# Side-chain swaps in an antibody Fv against a DUF2218 protein

The target, from an Actinopolyspora DUF2218 domain-containing protein: MLTSQAEVATERPQRYLAQLCKHFAHKADSEHDEEKGHVEFDVGRCDMHAEDRTLLLRARAEDREGIERVKQVVGTHLERFGARDELAVQWTDAEGS

The starting antibody Fv: VH: QVQLLESGAELARPGASVKLSCKASGYNATIAVIQWVRQRPGQGLEWIGAINIRSGSARYSQKFKGKATLTADTSSSTASMQLSSLASEDSAVYYCARNRPDPLYWGQGTSVTVSS VL: DIQMTQSPSSLSASLGGKVTITCKANQDINNDLAWYQHKPGKGPRLLIYYADKLESGISSRFSGSGSGRDYSFSISNLEPEDAATYYCLQDFVEPLTFGGGTKLEIK

Modelled complex:
């Protein structure tokens, strides 16, 4: 199991958490509440937590291709949704430490 | 590799019903959203609807409400589509497809022929 | 509903040449656009996802670009096996909608 994490600074973590989960709900298994959510893709999963001024993302997959695909898809969508807030997603891989 | 195993070709009379199946196999196959799309002869691609195999929750294109009924069996990772009250315009190739984060990955298609 | 206008509906081009196909959405689709190759008797094959990302195992002769409402797809150094019908798909929101398709002939 490969994992990666991103801590995204934002004043609106609950808003972006909901926006991501709602966006993916038509093409993946996704649920959320005000504090946490997830999206289950066929190649892997991303868990999300809204914290004080931070949206925490945790990607998981069984292989390298899957983890990179999850990181790319979730990260790219969040950056585009949050372009006005200049959101940046930087992933830290756990297996590479 | 994710594979979609689709049921075989169907020949039906007007007014009949057919049930098409699509089994998702491979990595992470028991939890998936399955999309359904058709292509009539000489026409483009049309989205029919989608179903979450885990929850059984289905969504439909307005055009296909009442025509298509989507169901799922989580234990076998199989989605099914029943087409009812078949007419000649329902003759088409029907595809199931699976999301891989963003884009669809498609089965080979199932031909349905409604002959007068 | 999002409407996808794909142009042209057909193309004829020479081996080794380059073609470009366009899709225009009637509203912003946030780069949630894919390009597929479709040959008779087979399911559509993914070439490009998220507007400009090349799918694994697909030749770099295929490329995509665009944003917002306007998207393009190109094939360079055309080969005989590129003869097919090509479709764009938006999956930003349901209902999922496709462009009308472009039939490419190699001559």
């Amino acid at each position: 199991m490969l994992t990666s994490q991103a801590e995204v600074a934002t004043e609106r973590p609950q808003r972006y958490l909901a926006q991501l989960c709602k966006h993916f709900a038509h093409k993946a298994d996704s649920e959320h509440d005000e504090e946490k959510g997830h999206v289950e893709f066929d190649v892997g999963r991303c868990d999300m937590h809204a914290e004080d001024r931070t949206l925490l993302l945790r990607a998981r997959a069984e292989d390298r291709e899957g983890i990179e695909r999850v990181k790319q898809v979730v990260g790219t969508h969040l950056e585009r949704f949050g372009a006005r807030d200049e959101l940046a997603v930087q992933w830290t891989d756990a297996e590479g430490s | 590799q994710v594979q979609l195993l689709e049921s075989g070709a169907e020949l039906a009379r007007p007014g009949a019903s057919v049930k098409l199946s699509c089994k998702a196999s491979g990595y992470n196959a028991t939890i998936a959203v399955i999309q359904w799309v058709r292509q009539r002869p000489g026409q483009g691609l049309e989205w029919i609807g989608a179903i979450n195999i885990r929850s059984g929750s289905a969504r439909y294109s307005q055009k296909f409400k009442g025509k298509a009924t989507l169901t799922a069996d989580t234990s076998s990772s199989t989605a099914s589509m029943q087409l009812s009250s078949l007419a000649s315009e329902d003759s088409a190739v029907y595809y199931c497809a699976r999301n891989r984060p963003d884009p669809l990955y498609w089965g080979q298609g199932t031909s349905v022929t409604v002959s007068s | 509903d999002i409407q996808m206008t794909q142009s042209p509906s057909s193309l004829s081009a020479s081996l080794g040449g380059k073609v470009t196909i366009t899709c225009k959405a009637n509203q912003d689709i946030n780069n949630d656009l894919a390009w597929y190759q479709h040959k008779p008797g087979k399911g559509p094959r993914l070439l490009i996802y998220y507007a400009d990302k090349l799918e694994s195992g697909i030749s770099s002769r295929f490329s995509g670009s665009g944003s917002g409402r306007d998207y393009s797809f190109s094939i360079s150094n055309l080969e005989p096996e590129d003869a097919a019908t090509y479709y764009c798909l938006q999956d930003f929101v349901e209902p999922l909608t496709f462009g009308g398709g472009t039939k490419l002939e190699i001559k």

The site ran from the target's helical His23, through the His26–Ala28 loop and the Glu40–Val43 segment, to a helical face bearing Glu65, Arg69, Gln72, Val73, His77 and Arg80. Binder residues are marked heavy or light, unmarked residues belong to the target, and numbering is sequential along each chain. All structures and binding outcomes were computed, and none was measured. Each mutant was compared with the parent sequence, the best design up to that point.

## Heavy p.Pro101Ala + light p.Tyr49Arg

This mutant was predicted to strengthen binding and became the parent sequence. In CDR-H3, heavy Ala101 kept proline's packing against Phe41 and Arg69 but lost Val73. Light Arg49, in the framework, preserved the hydrogen bond to Gln72 while bringing a positive charge near Arg69. Alanine may have freed the loop backbone, though neither swap was tested alone.

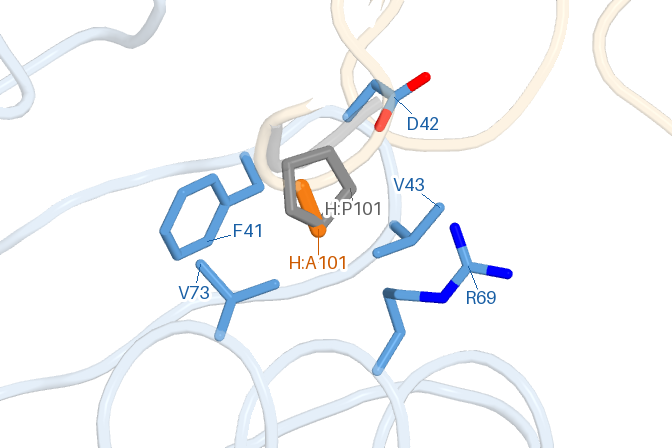
Heavy p.Pro101Ala beside Phe41, Arg69 and Val73, with the old side chain gray, the new one orange and target residues blue. The close-ups each come from a single predicted structure, whose polar contacts are dashed; the description keeps to bonds found in a majority of the models.

## Heavy p.Ala101Gly + light p.Phe92Leu

The modelled interaction got weaker. Heavy Gly101 made a backbone hydrogen bond to Asp42 but gave up packing against Phe41 and Arg69. In CDR-L3, light Leu92 only grazed His23, where phenylalanine had rested. Both swaps removed nonpolar surface, a plausible cause.

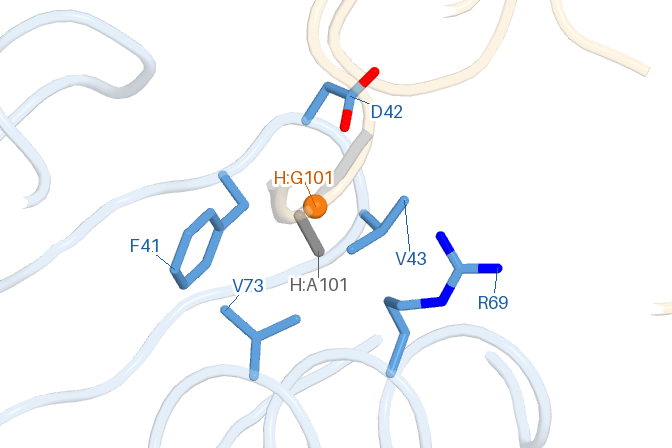
Heavy p.Ala101Gly with Phe41, Asp42 and Arg69.

## Heavy p.Arg100Tyr + light p.Phe92Thr

Predicted binding weakened here too. Heavy Tyr100, in CDR-H3, replaced a salt bridge to Glu65 with a hydrogen bond and packed against Arg69 instead of Asp42. Light Thr92 scarcely reached His23, again suggesting that this histidine suited an aromatic partner.

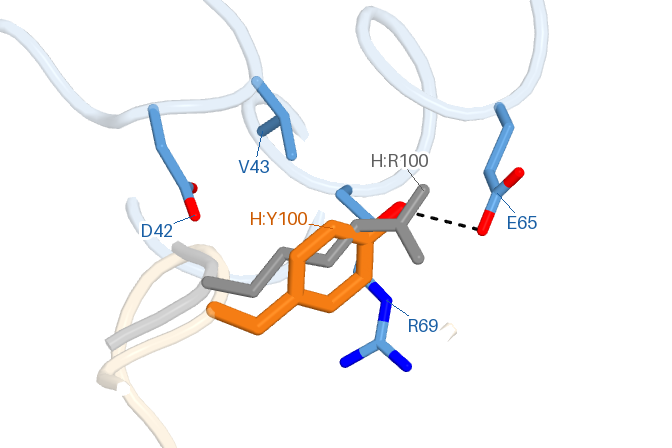
Heavy p.Arg100Tyr among Asp42, Val43, Glu65 and Arg69.

## Heavy p.Asn52Phe + heavy p.Arg100His

Together these swaps were predicted to strengthen binding, and both were carried forward. In CDR-H2, heavy Asn52 had only brushed Asp29, whereas phenylalanine lay against His26 and Ala28. Heavy His100 gave up the Glu65 salt bridge but hydrogen-bonded to Asp42. Covering more of the target's loop may have helped, as may removing a positive charge near Arg69.

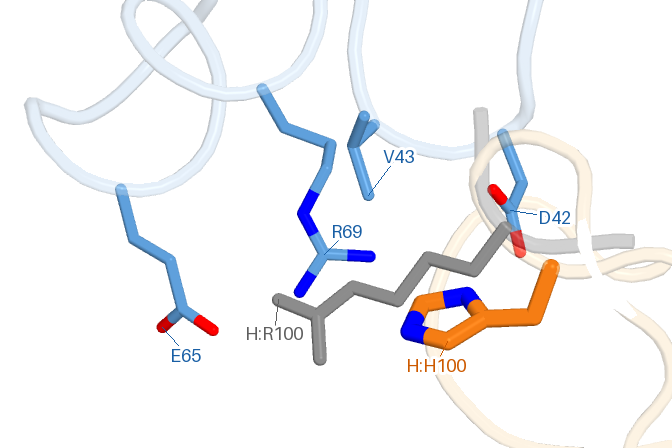
Heavy p.Arg100His with Asp42, Val43, Glu65 and Arg69.

## Heavy p.Val33Glu + heavy p.Asp102Gln

The modelled interaction got much weaker. In CDR-H1, heavy Glu33 lost valine's packing against Lys27. In CDR-H3, neutral heavy Gln102 still touched that lysine but lost aspartate's salt bridge and its contact with Val73. The new carboxylate apparently could not stand in for the old one.

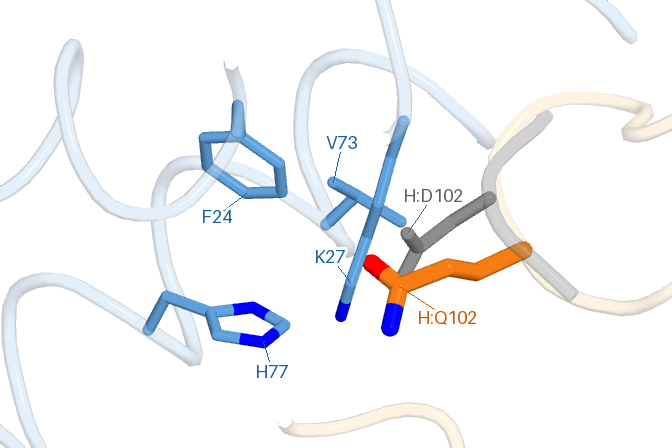
Heavy p.Asp102Gln near Lys27 and Val73.

## Heavy p.Val33Leu + heavy p.Ala101Ile

This pair was predicted to weaken binding greatly. Heavy Leu33 still packed against Lys27, and heavy Ile101 extended alanine's reach to Phe41, Val70 and Val73, although heavy Asp102 slipped off Val73. The contacts did not explain so large a loss; crowding was one possibility.

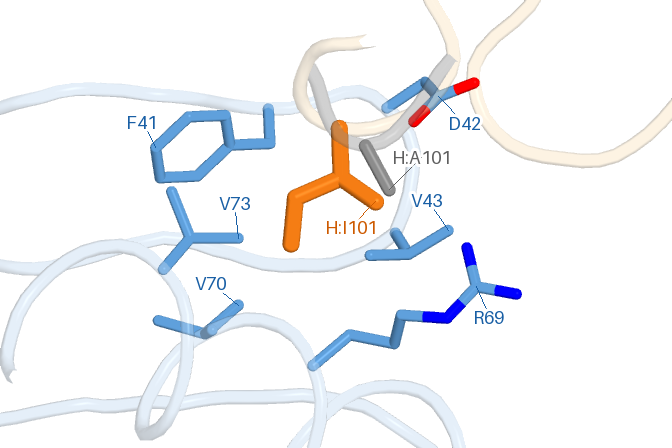
Heavy p.Ala101Ile among Phe41, Val43, Arg69, Val70 and Val73.

## Heavy p.Asn28Ser + heavy p.Tyr105Glu

Binding was predicted to weaken. Heavy Asn28, in CDR-H1, had packed against Asp42, and heavy Tyr105, in CDR-H3, had skimmed Arg69. Neither replacement held a steady contact, and heavy Tyr27 lost its packing on Asp42 and Val43, suggesting a loosened CDR-H1.

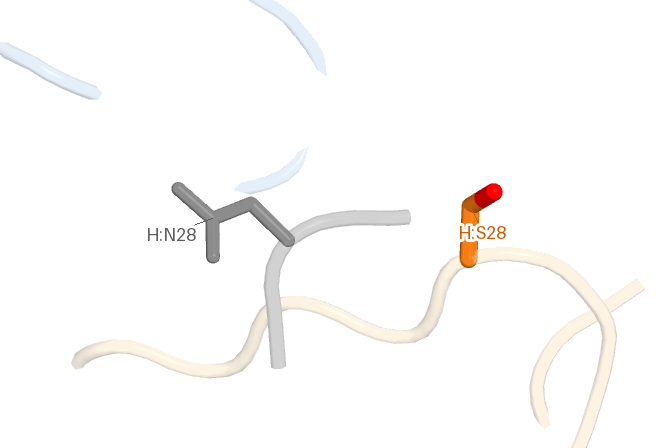
Heavy p.Asn28Ser, with the old binder overlaid on the new pose and no target residue near enough to draw.

## Heavy p.Gln35Phe + heavy p.Asn99Gly

The modelled interaction became far weaker, and the complex could not be placed reliably. Heavy Gln35, in CDR-H1, had lightly touched His26, while heavy Asn99, in CDR-H3, had packed against Lys27. Added bulk and a more flexible backbone might have distorted these loops, but the new contacts were unknown.

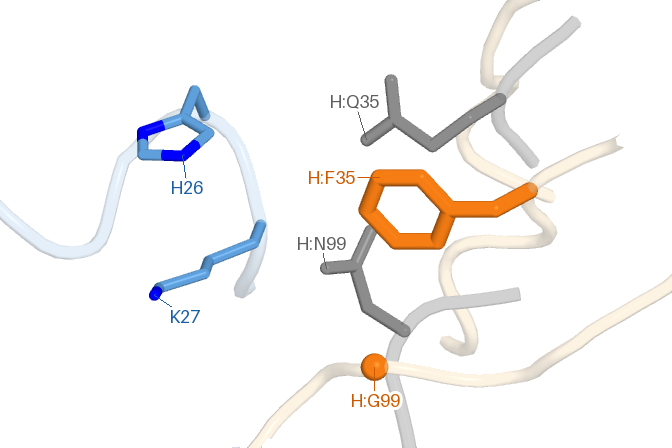
Heavy p.Gln35Phe + heavy p.Asn99Gly with His26 and Lys27.

## Heavy p.Asp102Pro + light p.Asp91Gly

Predicted binding fell sharply, again without a trustworthy pose. Heavy Asp102 and light Asp91, in CDR-L3, had both formed salt bridges with Lys27. Removing them probably deprived the lysine of charge partners, though proline and glycine could also have reshaped the loops.

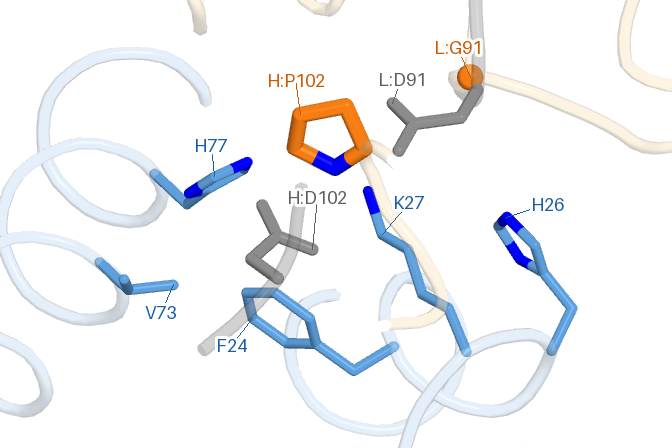
Heavy p.Asp102Pro + light p.Asp91Gly overlaid on the earlier design's pose, near His26, Lys27 and Val73.

## Light p.Asn31Ala + light p.Arg49Tyr

The modelled interaction got stronger, making this mutant the parent sequence. In CDR-L1, light Ala31 kept asparagine's packing against Arg80 and added a backbone hydrogen bond to it. The restored light Tyr49 kept the hydrogen bond to Gln72 and packed against it, with no charge to repel Arg69. This hinted that the first mutant's gain had come from heavy Ala101.

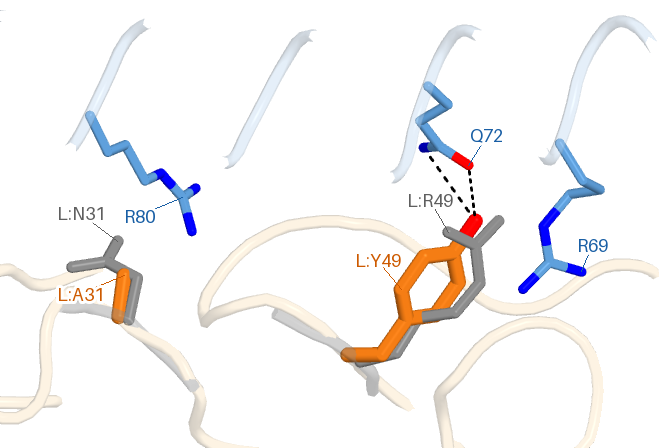
Light p.Asn31Ala + light p.Arg49Tyr with Arg69, Gln72 and Arg80.

## Heavy p.Tyr105Ala + light p.Glu94Phe

These swaps were predicted to weaken binding severely. Heavy Ala105 lost tyrosine's faint contact with Arg69, while light Phe94, in CDR-L3, packed against His26 as glutamate had. Elsewhere, heavy Phe52 left Ala28 and heavy Ala101 lost its hydrogen bond to Arg69. The direct changes seemed too small to account for the result.

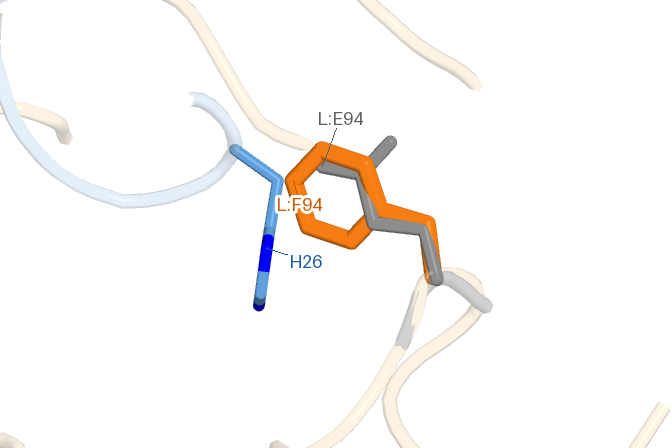
Light p.Glu94Phe beside His26.

## Heavy p.Ala101Pro + heavy p.Tyr105Pro

A far weaker interaction was modelled. Heavy Pro101 packed against Lys27, Phe41 and Val73, forfeiting alanine's backbone hydrogen bonds to Asp42 and Arg69, and heavy Pro105 made no lasting contact. Proline lacks an amide hydrogen and restricts the backbone, so either swap could have disturbed CDR-H3.

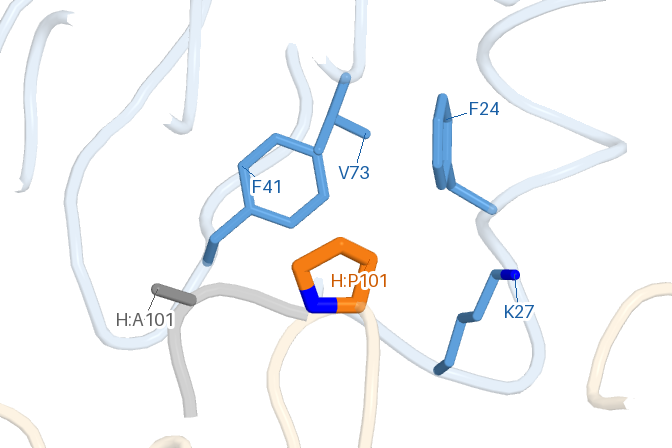
Heavy p.Ala101Pro, with the old binder overlaid on the new pose, near Lys27, Phe41 and Val73.

## Light p.Lys53Arg + light p.Phe92Tyr

Predicted binding was essentially unchanged, and the parent sequence stayed. In CDR-L2, light Arg53 hydrogen-bonded to Thr76, whereas lysine had only grazed Gln72. Light Tyr92 kept an aromatic ring on His23 and added a backbone hydrogen bond. The extra bonds brought no evident net benefit.

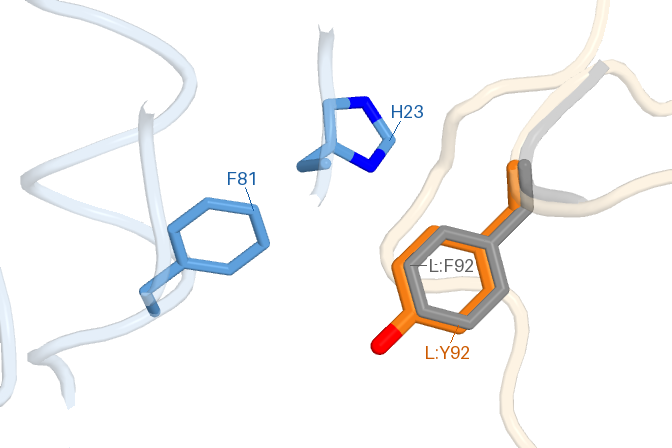
Light p.Phe92Tyr with His23 and Phe81.

## Heavy p.His100Arg + light p.Tyr49Arg

The modelled interaction weakened greatly. Heavy Arg100 regained the Glu65 salt bridge but lost histidine's hydrogen bond to Asp42, while light Arg49 kept the bond to Gln72. Both arginines lay near Arg69, making repulsion a plausible cause. They had coexisted in the improved first mutant, however, so any penalty was either context-dependent or outweighed there.

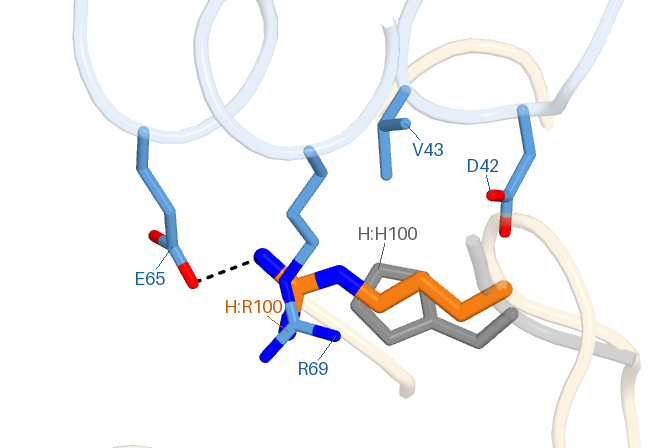
Heavy p.His100Arg among Asp42, Glu65 and Arg69.

## Heavy p.Phe52Asn + light p.Tyr50Thr

This mutant was predicted to weaken binding. Heavy Asn52 hydrogen-bonded to Asp29 but no longer covered His26 and Ala28. In CDR-L2, light Thr50 retained the backbone bond to Arg80 while losing tyrosine's packing against Val73 and His77. Small polar residues apparently did not make up for the lost rings.

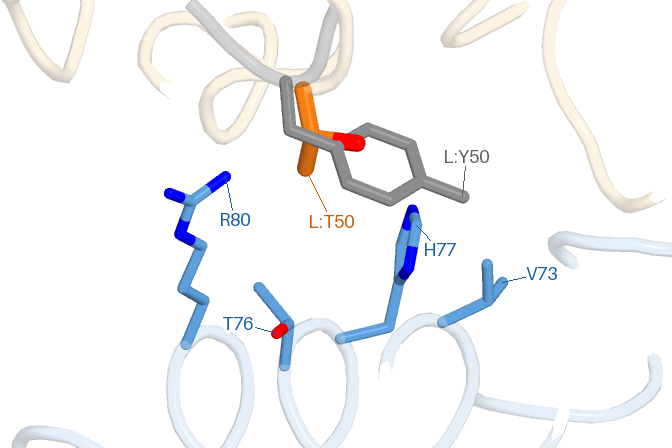
Light p.Tyr50Thr with Val73, His77 and Arg80.

## What the target favored

The best design carried heavy p.Asn52Phe + heavy p.Arg100His + heavy p.Pro101Ala + light p.Asn31Ala. It had a confidently modelled interface and was predicted to bind far more strongly than the start.

Its sequence: VH: QVQLLESGAELARPGASVKLSCKASGYNATIAVIQWVRQRPGQGLEWIGAIFIRSGSARYSQKFKGKATLTADTSSSTASMQLSSLASEDSAVYYCARNHADPLYWGQGTSVTVSS VL: DIQMTQSPSSLSASLGGKVTITCKANQDINADLAWYQHKPGKGPRLLIYYADKLESGISSRFSGSGSGRDYSFSISNLEPEDAATYYCLQDFVEPLTFGGGTKLEIK

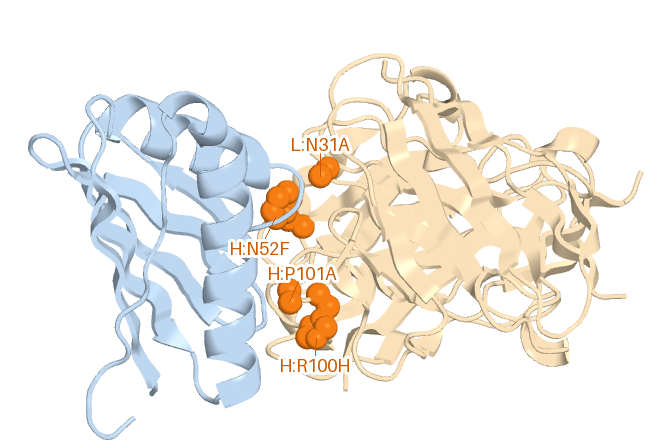
The final complex, with the target pale blue, the binder pale orange and side chains that differ from the start as orange spheres.

Because swaps came in pairs, individual preferences remained inferences. The predictions favored surrounding Lys27 with carboxylates at heavy 102 and light 91, alongside heavy Val33. They favored aromatic rings at heavy 52 against His26 and Ala28, light 92 against His23, light 49 against Gln72, and light 50 against Val73 and His77. Histidine at heavy 100 suited Asp42, while alanines at heavy 101 and light 31 accompanied backbone bonds to Asp42, Arg69 and Arg80.

The predictions argued against clustering positive charge near Arg69, removing the acidic partners of Lys27, placing glycine or proline in CDR-H3, enlarging heavy 101, and replacing heavy Tyr105, however peripheral it looked.